Nanobody variants against a prevent-host-death family protein

The target is a prevent-host-death family protein from Actinomycetes.

Target sequence: MITEEHVRDLLRPRDDEPVLVVVSGRARVIPASDLDTGDFRGALEVASAKDLERRIGTGSPSDQDITTLAGVLNTTVAELGA

Starting nanobody, numbered sequentially rather than by an antibody scheme: EVQLVESGGGLVQPGGSLRLSCAASGFTLGLDDMIHWVRRAPGKGEELVARIILFNEVTYYADSVKGRFTISADISKNTAYLQMNSLRVEDTAVYYCARSSAATGSYDPHPDDTHWGQGTLVTVSS

Computed backbone of the complex, before any changes:
Amino acid sequence: MITEEHVRDLLRPRDDEPVLVVVSGRARVIPASDLDTGDFRGALEVASAKDLERRIGTGSPSDQDITTLAGVLNTTVAELGA
Amino acid sequence: EVQLVESGGGLVQPGGSLRLSCAASGFTLGLDDMIHWVRRAPGKGEELVARIILFNEVTYYADSVKGRFTISADISKNTAYLQMNSLRVEDTAVYYCARSSAATGSYDPHPDDTHWGQGTLVTVSS
């Protein structure tokens, strides 16, 4: 299950271009450079920080924005058959 | 006034195609929306036909229509679509579109919690 903390971590100012993935039934926020490597080979990419910023705009997201995004991402994982 | 308006229904022969439209009026379809197509045949209950999450265009199809129907949305036209190919007599029904929130995970459109259109009749008959 994707939590508000996963979304906050994904949107936090970082220099590693994070992505949110599901691997072995668990959600993880990882650097984009770790995607398709080692333990994350075959992970389901759910969202990237770049995609969220591009689709929802820039600035500081509100607490309600974080709650909404977590919900949308959980619904997405469910639809993908996870 | 918030509305969903279905169109594109009609009479078609088996094997034919129709494209249904679901136009939103009075509000703008957003990336946190889900659009559902639901049908009701005479003497039968409601069947969820297809669903799309607008955020990432992830879709679901009922087994009875998989491979024949395609759901899509064009946010710039504020409209969702259902392309129906290889139509069968069993597809005869009134088709409704409905909107719900992807943020709450409402998989079943509910009259109290979602916006519904008035329906468009599809009759498949030789």

All structures and binding outcomes here are computed predictions, with no affinity measurements behind them.

What does Asn56Tyr, in the nanobody's CDR2, do to the starting design?

Prediction: It is expected to reduce affinity. Asn56 hydrogen-bonds to target Thr76. The tyrosine variant cannot be placed reliably on the target, so its contacts offer no explanation. The starting design is retained.

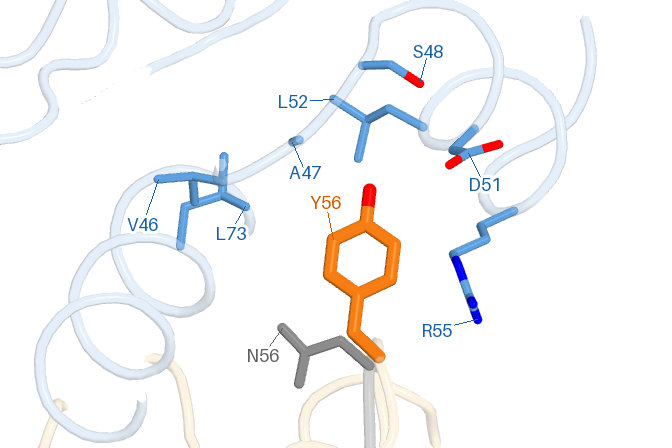
Asn56Tyr, with the old side chain in gray, the new one in orange and target residues, including Asp51, Leu52 and Arg55, in blue. Only one of the repeated predictions is pictured each time, with dashes for its possible hydrogen bonds; the text goes by what most predictions agree on, which may be fewer bonds.

How does Val58His, also in CDR2, compare with the starting design?

Prediction: It underperforms in silico and is dropped. Val58 rests against target Glu79 and Leu80. A larger, more polar histidine may suit that spot poorly, but the modelled complex is too uncertain to tell.

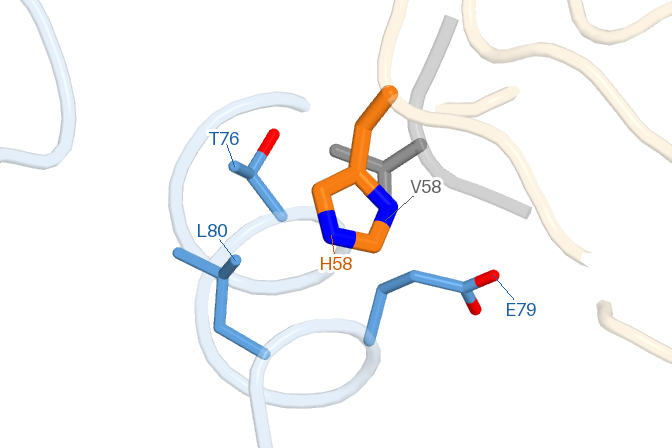
Val58His beside target Thr76, Glu79 and Leu80.

What follows from Leu31Trp in CDR1?

Prediction: Predicted binding is stronger. Leucine reaches only target Arg55, whereas tryptophan also meets Ile56, Thr68, Leu69 and Val72. Covering this largely nonpolar helical patch probably outweighs the contact that binder Tyr107 loses with target Ala78. This becomes the best design so far.

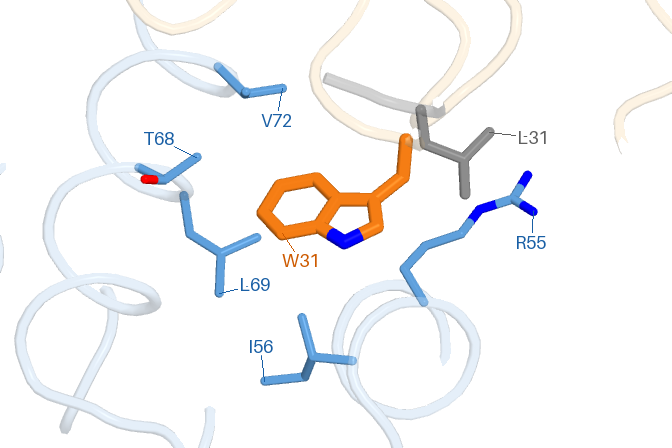
Leu31Trp with target Arg55, Ile56, Thr68, Leu69 and Val72.

With Trp31 in place, how does Tyr107Met in CDR3 fare?

Prediction: The change is predicted to be neutral and is not kept. In the best design so far, Tyr107 hydrogen-bonds to target Glu79. Methionine instead lies against target Ala78 and Glu79, apparently an even trade.

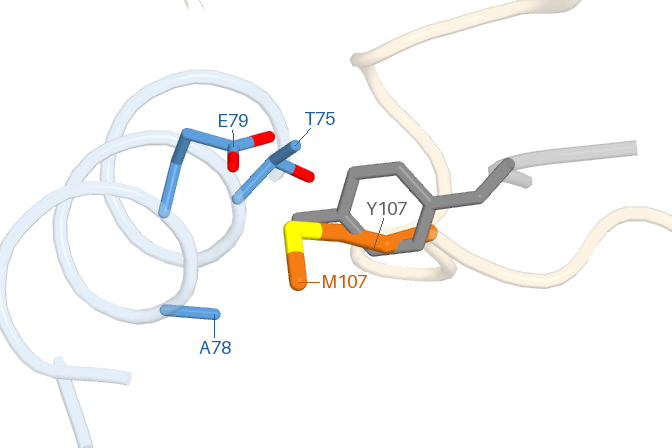
Tyr107Met near target Thr75, Ala78 and Glu79.

What is the effect of Asp32Tyr in CDR1?

Prediction: It brings a predicted loss, so Asp32 stays. Aspartate touches target Thr68, and tyrosine extends to Leu69 and Val72 as well. However, binder Trp31 loses its contact with target Thr68, suggesting that the neighbouring rings compete for one patch.

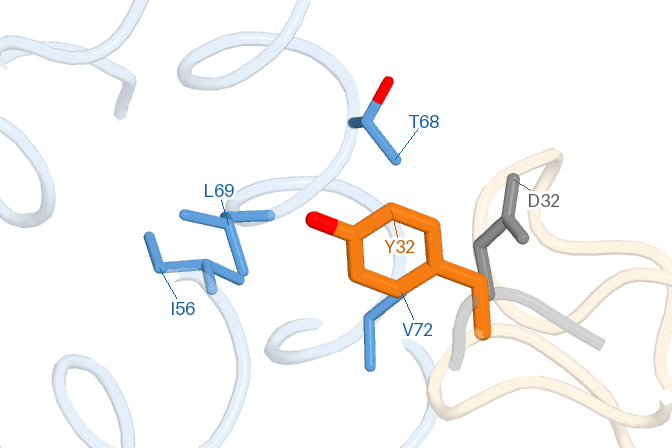
Asp32Tyr with target Ile56, Thr68, Leu69 and Val72.

What happens when Tyr107Phe removes a hydroxyl from CDR3?

Prediction: Predicted binding is about the same. The hydrogen bond to target Glu79 gives way to ring contacts with Thr75, Ala78 and Glu79, which seem to compensate. The change is not carried forward.

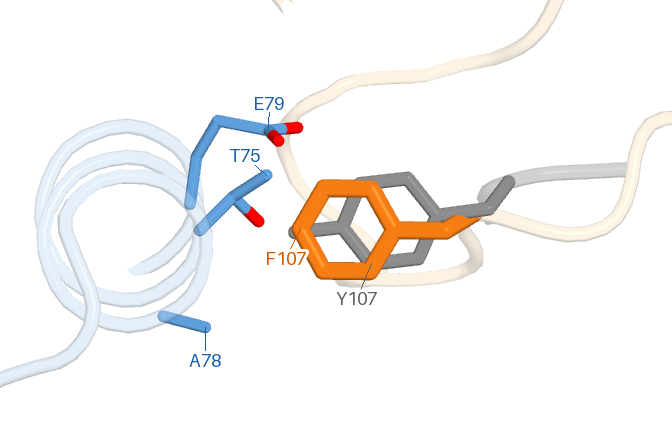
Tyr107Phe beside target Thr75, Ala78 and Glu79.

How does the design respond to Asn56Pro in CDR2?

Prediction: The predicted loss is large, and Asn56 stays. Proline touches target Thr76 without hydrogen-bonding to it. Next door, binder Phe55 loses its backbone hydrogen bond to target Arg55 and its contacts with Val72 and Leu73. Proline's constrained backbone probably distorts the loop.

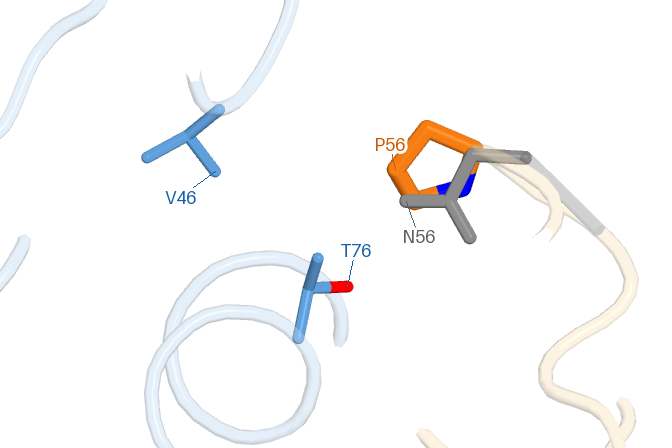
Asn56Pro with target Val46 and Thr76.

What about Asn56Leu at the same position?

Prediction: It performs on a par with the best design so far in silico and is not adopted. Leucine gives up the hydrogen bond to target Thr76 and meets Ala47 and Asp51 instead. That bond thus appears replaceable, and its loss alone is unlikely to explain the proline result.

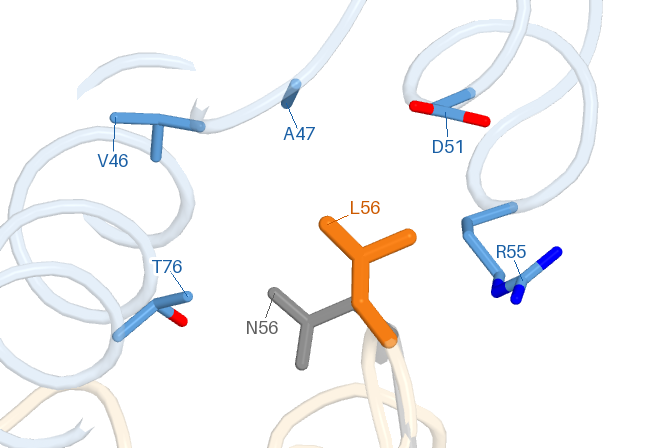
Asn56Leu among target Ala47, Asp51, Arg55 and Thr76.

What does Tyr107Thr do in CDR3?

Prediction: It is expected to enhance affinity. Threonine trades the hydrogen bond to target Glu79 for packing against Ala78 and Glu79. Binder Gly105 gains a backbone-to-backbone hydrogen bond with target Gly71, binder Ser106 a backbone hydrogen bond to target Thr75, and binder Tyr60 a contact with target Glu79. A side chain shorter than tyrosine, phenylalanine or methionine may let the loop settle against the helix. Thr107 joins Trp31 in the best design so far.

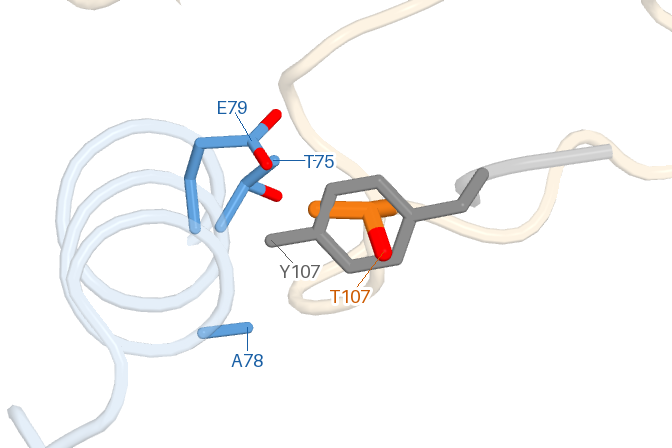
Tyr107Thr near target Thr75, Ala78 and Glu79, with the old binder laid onto the new pose.

On this background, how does Trp31Thr in CDR1 fare?

Prediction: Predicted binding is weaker, so Trp31 remains. Threonine hydrogen-bonds to target Arg55 but lacks tryptophan's reach to Thr68, Leu69 and Val72. Binder Phe55 also loses its backbone hydrogen bond to target Arg55 and its contact with Leu73. The new polar bond seems a poor substitute for broad nonpolar cover.

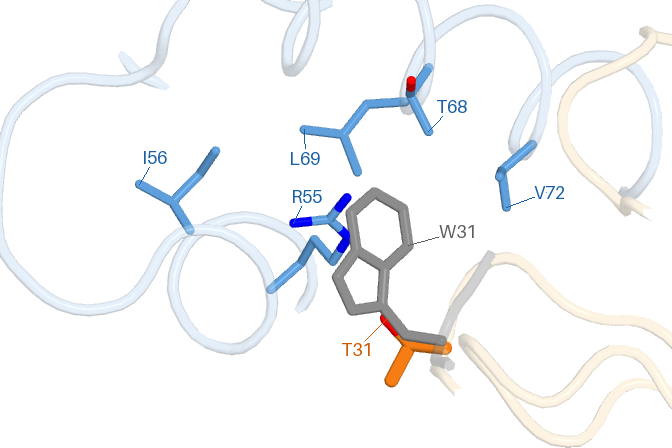
Trp31Thr with target Arg55, Thr68, Leu69 and Val72.

What comes of Ala102Tyr in CDR3?

Prediction: It is predicted to be strongly deleterious and is discarded. Ala102 makes a backbone hydrogen bond to target Thr75. Tyrosine also bonds to that threonine and presses against it and target Val72. Meanwhile, binder Trp31, Asp32 and Met34 lose contact with target Val72, Thr68 and Thr75, respectively. The added bulk probably pushes CDR1 away from the helix.

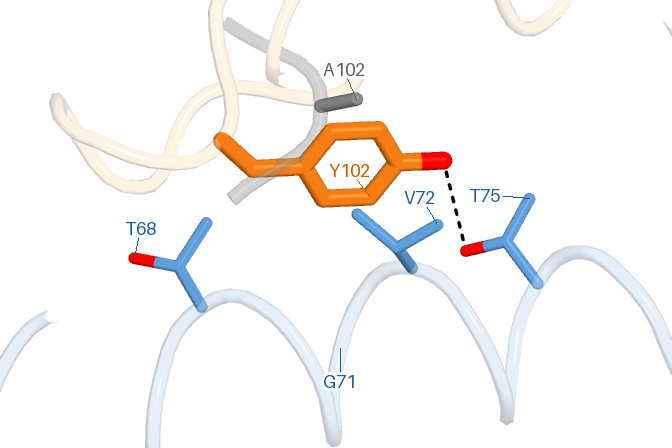
Ala102Tyr near target Thr68, Gly71, Val72 and Thr75, with the old binder superimposed on the new pose.

How does exchanging one CDR1 aromatic for another, Trp31Tyr, turn out?

Prediction: This design underperforms in silico. Tyrosine only grazes target Arg55 and misses Thr68, Leu69 and Val72. Aromatic character alone appears insufficient, and the larger double ring of tryptophan is kept.

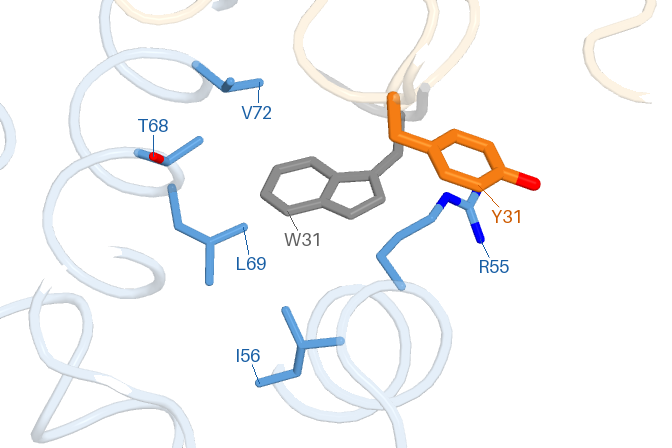
Trp31Tyr beside target Arg55, Thr68, Leu69 and Val72.

What is expected of Thr107Trp in CDR3?

Prediction: The result is a predicted loss, and Thr107 stays. Tryptophan keeps the contacts with target Ala78 and Glu79 and adds Thr75, but the backbone hydrogen bonds from binder Gly105 and Ser106 to target Gly71 and Thr75 disappear. This supports the idea that a compact residue here lets the loop approach closely.

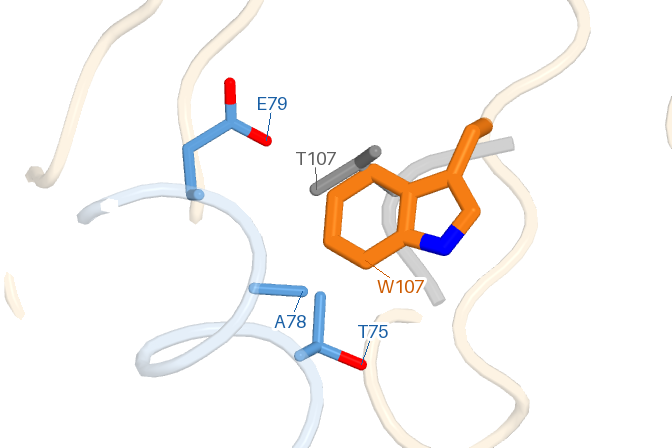
Thr107Trp with target Thr75, Ala78 and Glu79.

How does Thr104Tyr, in the same loop, compare?

Prediction: Expected affinity is essentially unchanged, and the change is set aside. Threonine only brushes target Gly71 and Thr75, and tyrosine just skims Thr75, so this side chain probably contributes little. Binder Phe55 loses touch with target Leu73 at no evident cost.

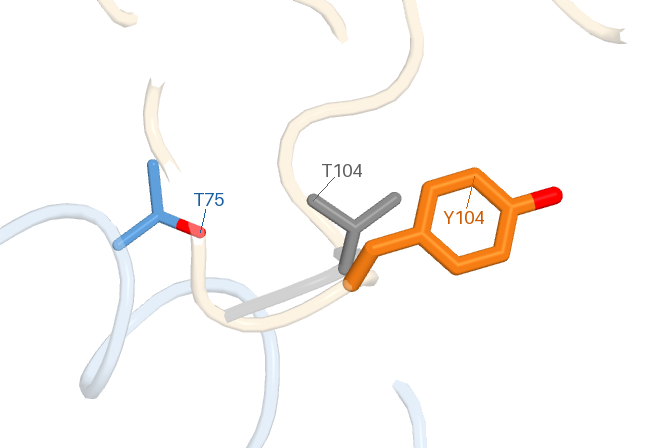
Thr104Tyr beside target Thr75.

What results from Ile53His in CDR2?

Prediction: It is expected to reduce affinity sharply, so Ile53 is retained. Like isoleucine, histidine lies against target Thr75, Thr76 and Glu79, and it adds hydrogen bonds to Thr76 and the Val72 backbone. Yet binder Asn56 loses its bond to target Thr76, binder Asp32 leaves target Thr68, and binder Phe55 swaps target Leu69 for Ala47. Accommodating a polar ring here may cost more than its hydrogen bonds return.

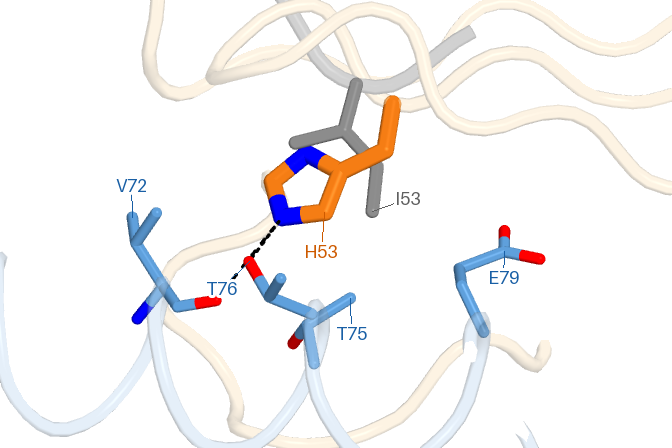
Ile53His with target Val72, Thr75, Thr76 and Glu79.

How does Phe55Leu in CDR2 affect the design?

Prediction: The change is predicted to be beneficial and is kept. Leucine preserves the contacts with target Leu52, Leu69 and Val72 and the backbone hydrogen bond to Arg55, while giving up packing against Asp51, Arg55 and Leu73. Binder Glu57 gains a salt bridge to target Arg55, and binder Ala102 now touches target Val72, although binder Trp31 and Ile53 lose contact with target Arg55 and Glu79, respectively. The smaller side chain may fill the hydrophobic patch while freeing the arginine to pair with an opposite charge.

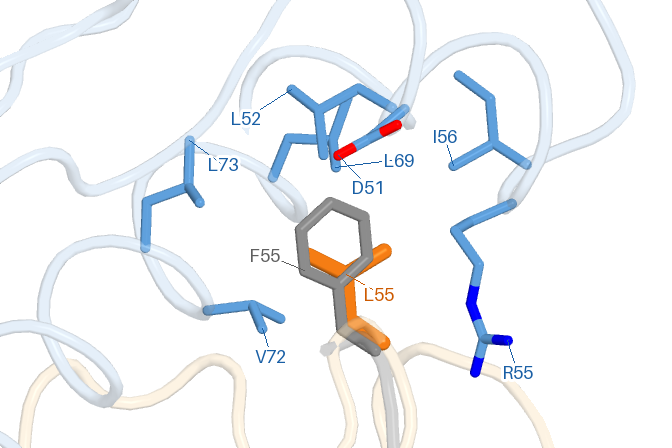
Phe55Leu among target Leu52, Arg55, Leu69, Val72 and Leu73.

The best design overall is Leu31Trp + Phe55Leu + Tyr107Thr. It far outperforms the starting design in silico, and its interface is modelled with confidence.

Final sequence: EVQLVESGGGLVQPGGSLRLSCAASGFTLGWDDMIHWVRRAPGKGEELVARIILLNEVTYYADSVKGRFTISADISKNTAYLQMNSLRVEDTAVYYCARSSAATGSTDPHPDDTHWGQGTLVTVSS

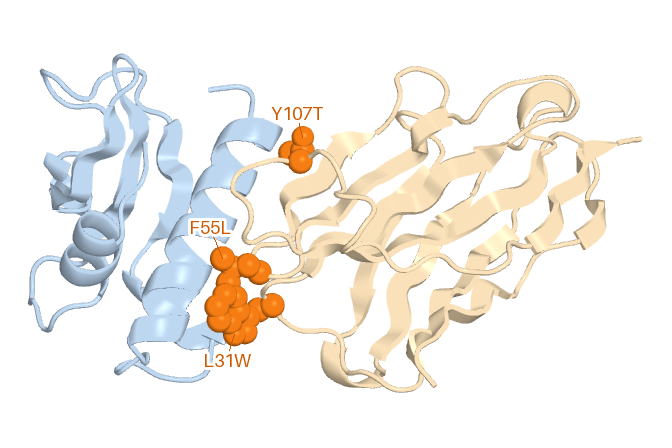
The final complex, with the target in pale blue, the binder in pale orange and side chains that differ from the start as orange spheres.

Against this target, the predictions favor a binder that covers the nonpolar helical surface formed by Leu52, Ile56, Leu69 and Val72, using a broad tryptophan at binder position 31 and a leucine at 55. They also favor branched aliphatic residues, Ile53 and Val58, beside target Thr76. Charge pairs accompany this packing, binder Arg51 with target Glu79 and binder Glu57 with target Arg55, though neither binder residue is varied here. In CDR3, the compact Ala102 and Thr107 are preferred, probably because they let the loop backbone hydrogen-bond to target Gly71 and Thr75 without displacing other contacts.

The predictions disfavor tyrosine at binder positions 32 and 102, tryptophan at 107, histidine at 53 or 58, proline or tyrosine at 56, and the smaller residues tried at 31. Extra contacts at one position tend not to improve predicted binding when they cost neighbouring residues their packing or backbone hydrogen bonds.